Reading a minibinder's interface with a YtkA-like domain

The starting design is a helical, 94-residue minibinder that lies across the strands of a YtkA-like domain-containing protein from Gemmatimonadota. All structures here are models, and every effect on binding is calculated rather than measured.

Target: MTNRLPRGGRTLAATILGGALLAACGAAPRADITLRSDHFEFRVSSDPSPPRAREPIIYTVTVLDRNTRQLVDNGEGQIYATSIDRVNKYDSFTPGREAGTYTARLSYTTAGDWALGMRFRPDSTKPLEKVEWTQTVRAERPISERPAH

Starting binder: NEEQEELDELKQEVINEVFQELKENGELDLEGDISDETEKLIIKKMRKRFRKLRKKKGIKVKDEEKEVKEMYSRFKKFHKIMRYMRKKYDPDDQ

The two are predicted to dock like this:
């Protein structure tokens, strides 16, 4: 981090310590909304949360079987959003870092109210199941107020 | 303004919770207009949830009925947008 070397893996991580590791391990657990379909429970978070216009938004979705509470890995799905002005955004799920977790990316063009939906199936032999919710997208931050690189 | 952002997030939470409840219970016609009867139900549930959640989070509100009216206005807009969204993304799922 302080190092001139990009990601050198240096021991300065030693200081370390718990503070940095804890932040990395779960500093931002994000279950912004939980949604249910006939067979699944979806735990959805976004980064940033709440979403802002004209910023990249990374969605993380964890899918559980609603009855067994087991993670549903290797599924297929997509997230989509529609504004009051009928602007549409869409992305397909990519496998996340953990089993039963998926990521997708959206970039909202405008602030205001958007409808969101997801559709998901655990494998190609099953019907798609859908959930819908609402999201207010915050106004774009000035460049000077955005997170630093 | 952190207090306004906290209030805005609370209102969005109420809107979503009422929508999910009515959809799950079959009390919201997803394809048709909202009836007067359903409007009364939505406003009643929004008022109840808003009071419960704002007290739980310690959020003070100057005019509760104004906020409930605003949440209902947004709910109607979301219901309309969702009809369009369903047609856009699920044309073969009828």

The binder's first helix runs along the target's Glu132 to Arg138. Its third helix covers target residues including Tyr80, Thr82, Asp113 and Ala115, and its tail reaches the target's Lys130. Each step alters the reference, the best design so far, initially the starting one.

In the binder's first helix, Gln12 hydrogen-bonds to the target's Gln135 and Thr136 backbone, while Lys23 forms a salt bridge with target Glu132. Do Q12F and K23A together hurt predicted binding? Yes, severely. Phe12 rests against the target's Thr134 and Gln135 without hydrogen bonds, Ala23 loses contact, and the binder shifts. The lost polar links probably matter, but neither replacement can be blamed individually.

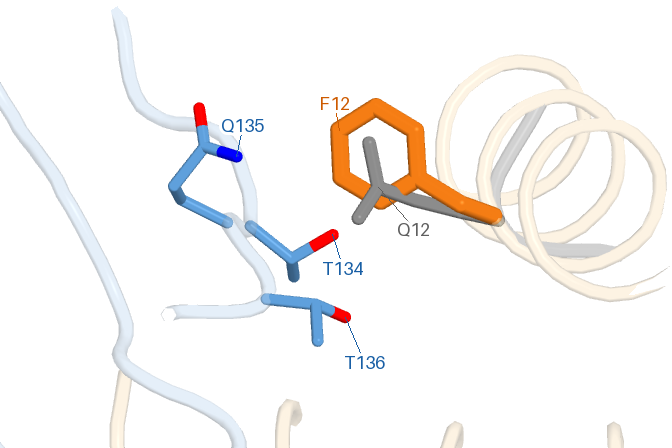
Q12F beside target Thr134, Gln135 and Thr136, with the old binder overlaid on the new pose, the old side chain gray, the new orange and target residues blue. In every panel, a dashed line is a polar contact in that particular model; a bond that most other predictions lack is treated as absent in the text.

On the same helix, Glu9 pairs with the target's Arg138 and Phe19 leans on its Glu132. Is the E9Q, F19Y variant a poorer binder than the reference? No, it is predicted to be equivalent. Gln9 gives up the salt bridge and Tyr19 adds a hydrogen bond to Glu132. These changes may cancel, or both may be minor.

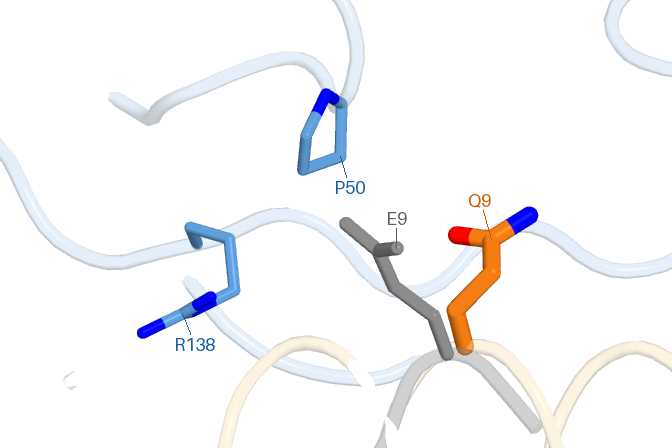
E9Q with target Pro50 and Arg138.

The binder's Phe78, in the third helix, sits against target Asp113, Trp114 and Thr134. Does F78R compromise binding? Yes, predicted binding is weaker. Arg78 makes a salt bridge with Asp113 and hydrogen bonds to the target's Thr134 and Thr136, though some first-helix contacts disappear. The new bonds perhaps fail to repay the cost of stripping water from a charged group.

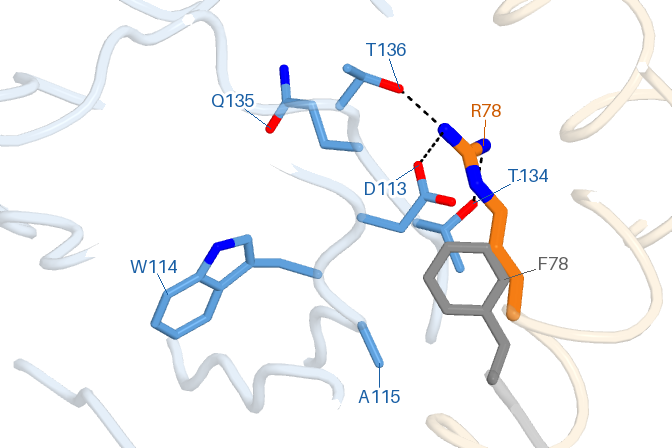
F78R with target Asp113, Trp114, Thr134 and Thr136.

The binder's Glu24, in the first helix, pairs with Arg66 on a target loop. Is E24Y enhancing, neutral or detrimental for predicted affinity? Neutral. Tyr24 only grazes Arg66, suggesting that the salt bridge contributes little.

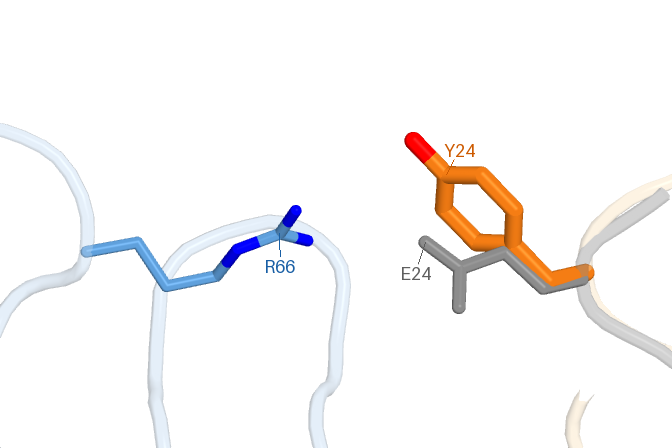
E24Y with target Arg66.

E9R reverses the charge of the binder residue paired with target Arg138. Does it hurt? No, modelled binding is essentially unchanged. Arg9 finds no lasting partner, so this salt bridge also seems dispensable.

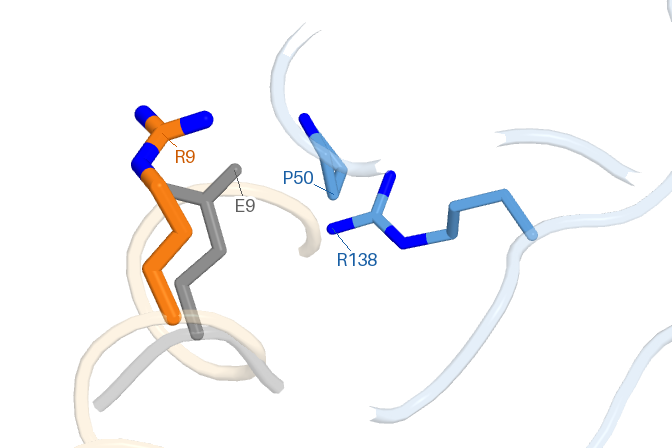
E9R with target Pro50 and Arg138.

The binder's Gln12 bonds to target Gln135 and Thr136, while its Tyr89, ending the third helix, lies against target Tyr80 and Tyr90. Is the Q12E, Y89F variant a poorer binder? No, it is predicted to be better, and it becomes the reference. Glu12 keeps the hydrogen bond to Thr136's backbone. Phe89 keeps both aromatic neighbours and its backbone bond to target Arg119, and adds contact with target Asn88. Shedding the hydroxyl may let the ring settle better, but either replacement could be responsible.

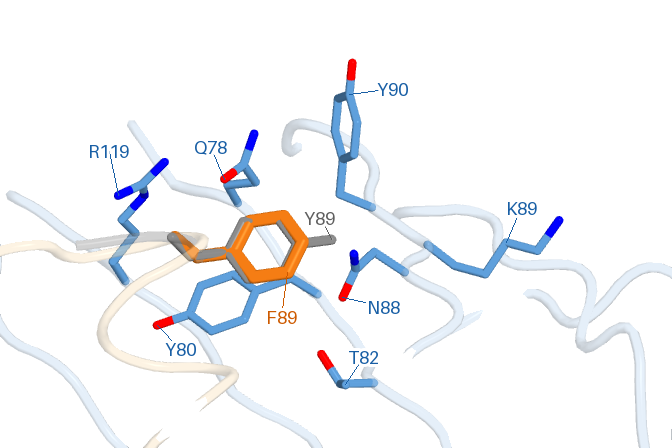
Y89F with target Tyr80, Asn88, Tyr90 and Arg119.

In the binder's tail, Asp90 rests against target Lys130. Does D90G compromise binding? No, predicted binding is intact. Gly90 hydrogen-bonds to Lys130 through its backbone, which may make a side chain unnecessary.

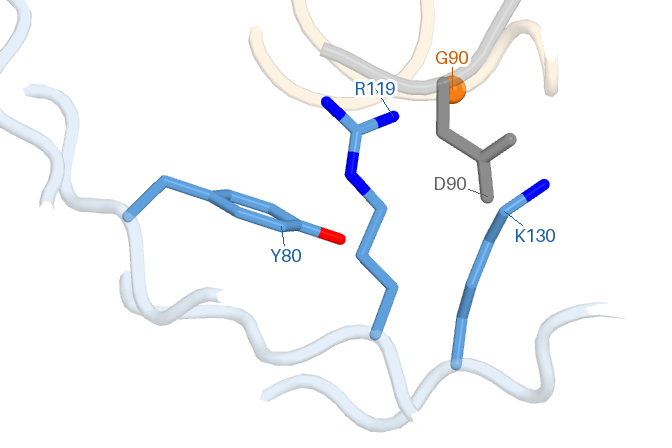
D90G with target Tyr80, Arg119 and Lys130.

The binder's Glu24 pairs with target Arg66, and its third-helix Arg74 bonds to target Asp113 and Thr136. How should E24K with R74K be classed? As neutral for computed affinity. Lys24 has no stable contact, while Lys74 keeps the Asp113 salt bridge but loses Thr136. Neither lost bond appears essential.

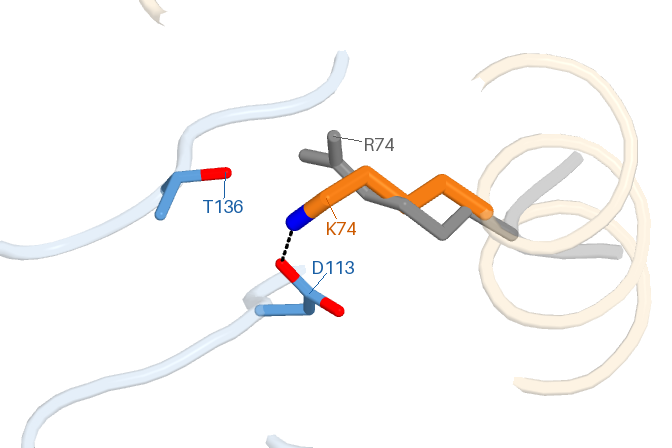
R74K with target Asp113 and Thr136.

The binder's Asp93, in the tail, forms a salt bridge with target Lys130. Does D93E hurt? No, predicted binding hardly moves. The longer Glu93 loses the pairing, which probably counts for little at a flexible chain end.

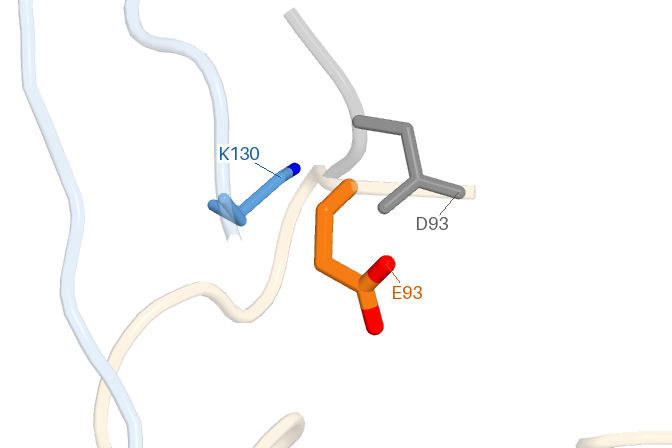
D93E with target Lys130.

E24V puts a small hydrophobic group in place of the binder's acidic partner for target Arg66. Is this variant a poorer binder? No, the prediction is about level. Val24 makes no lasting contact, and with tyrosine and lysine also tolerated, the position looks peripheral.

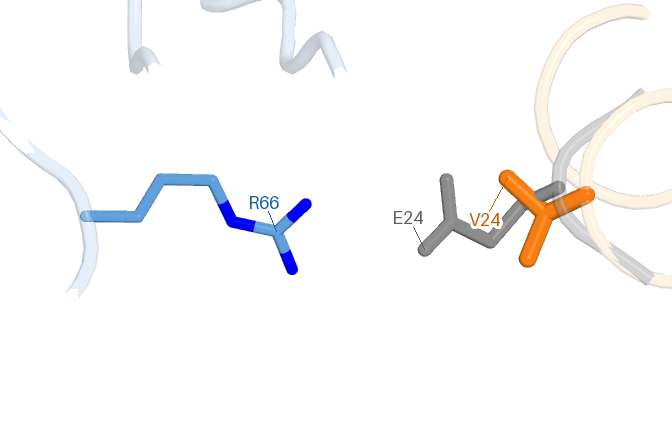
E24V with target Arg66.

Does R74F compromise binding by replacing the binder arginine that holds target Asp113 and Thr136? No, binding is expected to hold. Phe74 merely brushes Asp113, so even the positive charge appears optional.

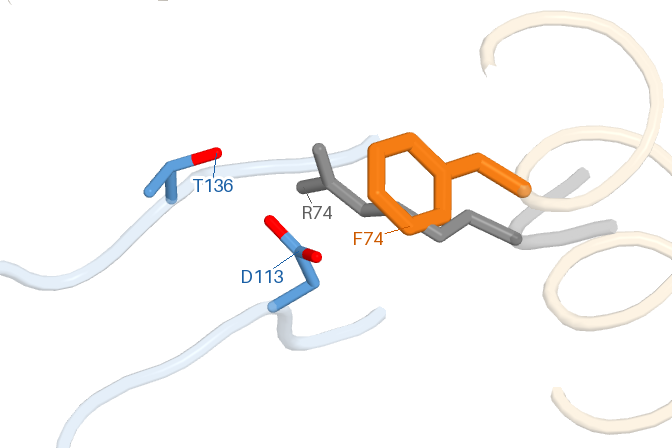
R74F with target Asp113 and Thr136.

The binder's Tyr84, in the third helix, lies on target Thr82 and Arg86, and its Asp93 pairs with target Lys130. What is the predicted effect of Y84R with D93E? Neutral. Glu93 again loses its partner. Arg84 hydrogen-bonds to the backbone of target Ile84, possibly offsetting its closeness to the like-charged Arg86.

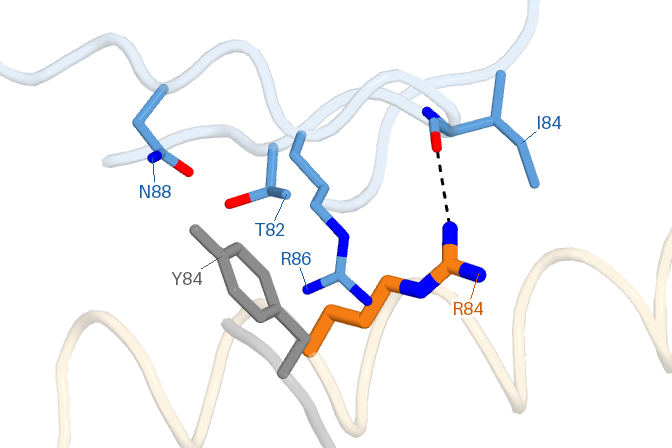
Y84R with target Thr82, Ile84 and Arg86.

Y84F removes just the hydroxyl from the binder ring that touches target Thr82 and Arg86. Does it hurt? No, computed binding stays much the same. Phe84 keeps Arg86 and loses Thr82, implying that the hydroxyl adds little.

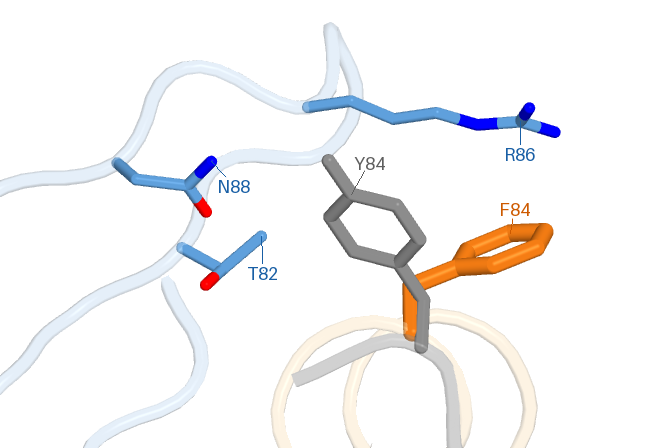
Y84F with target Thr82 and Arg86.

The binder's Phe78 still lies against target Asp113, Trp114 and Thr134. Is the F78I variant a poorer binder? No, it is predicted to bind better, and it becomes the reference. Ile78 keeps Asp113 and Thr134 but leaves Trp114, and the binder's Asn16 loses some of its hold on Thr134. The contacts do not explain the gain. Given the arginine result, a compact nonpolar side chain may simply fit best.

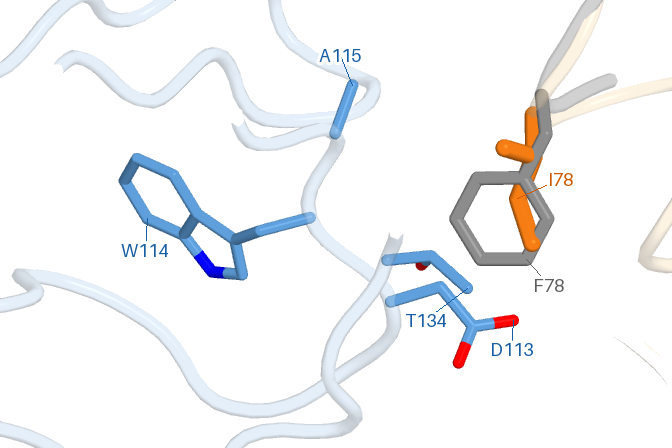
F78I with target Asp113, Trp114, Ala115 and Thr134.

Does E9Y, which trades the binder's partner for target Arg138 for an aromatic ring, compromise binding? No, predicted binding is preserved. Tyr9 only skims the target's Ser49, Pro50 and Arg138, consistent with a tolerant edge position.

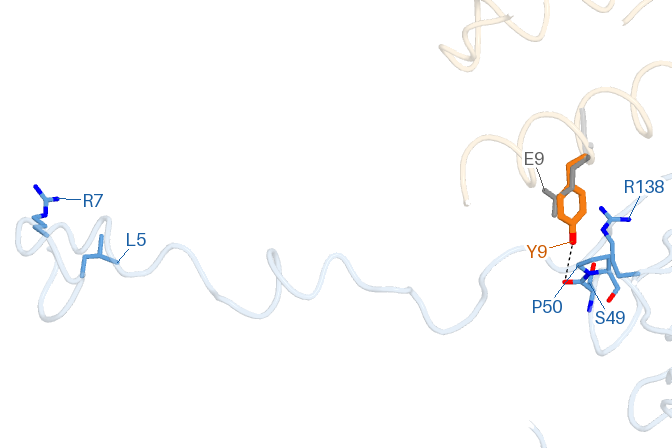
E9Y with target Ser49, Pro50 and Arg138.

The binder's Glu13, in the first helix, and Lys57, in the second, have no persistent target contacts. Are E13Y and K57R together enhancing, neutral or detrimental? Neutral, by prediction. Neither new side chain engages the target, which likely explains the indifference.

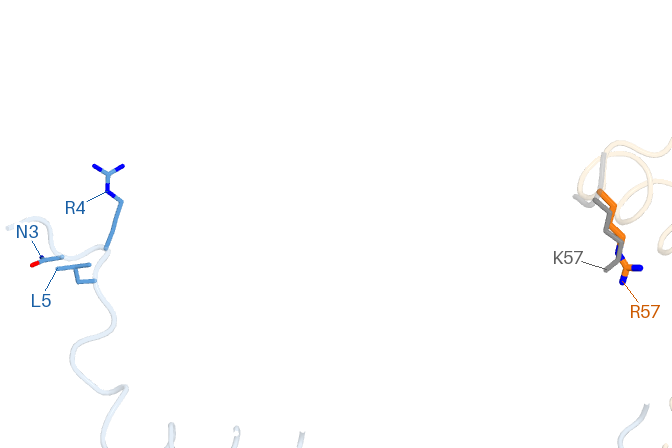
K57R with target Asn3, Arg4 and Leu5.

The best design overall carries Q12E, F78I and Y89F. Its interface is modelled with confidence, and it is predicted to bind far better than the starting design.

Final binder: NEEQEELDELKEEVINEVFQELKENGELDLEGDISDETEKLIIKKMRKRFRKLRKKKGIKVKDEEKEVKEMYSRFKKIHKIMRYMRKKFDPDDQ

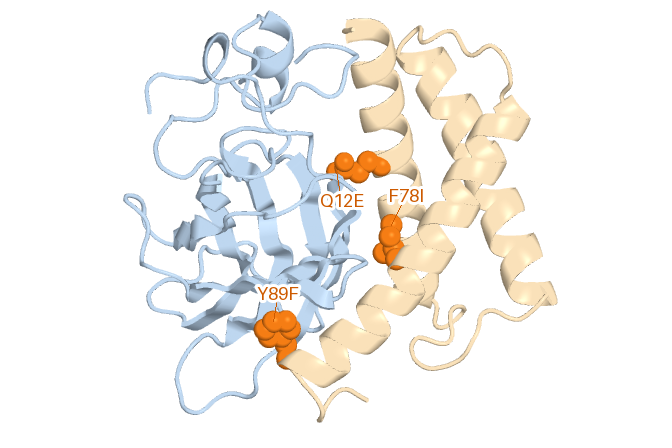
The final complex, with the target pale blue, the binder pale orange and side chains that differ from the start as orange spheres.

Against this target, the predictions favor a largely nonpolar face on the binder's third helix. Position 78 does best with isoleucine against target Asp113 and Thr134, and the best design has phenylalanine at 89 against target Tyr80 and Tyr90. Between them, the binder's Ile81, Met82 and Met85 cover the strands, although these were never varied.

On the first helix, the predictions favor keeping polar links to the target's strand from Glu132 to Thr136. The best design uses Glu12, Asn16 and Gln20 to hydrogen-bond to that backbone and Lys23 to pair with Glu132. Gln20 and Asn16 are untested, and the benefit of Glu12 is known only alongside Phe89.

Binder positions 9, 24, 74, 84, 90 and 93 tolerate the replacements tried with no clear predicted gain or loss, even when salt bridges vanish. The changes to avoid are arginine at 78, despite its extra polar bonds, and the combination of phenylalanine at 12 with alanine at 23.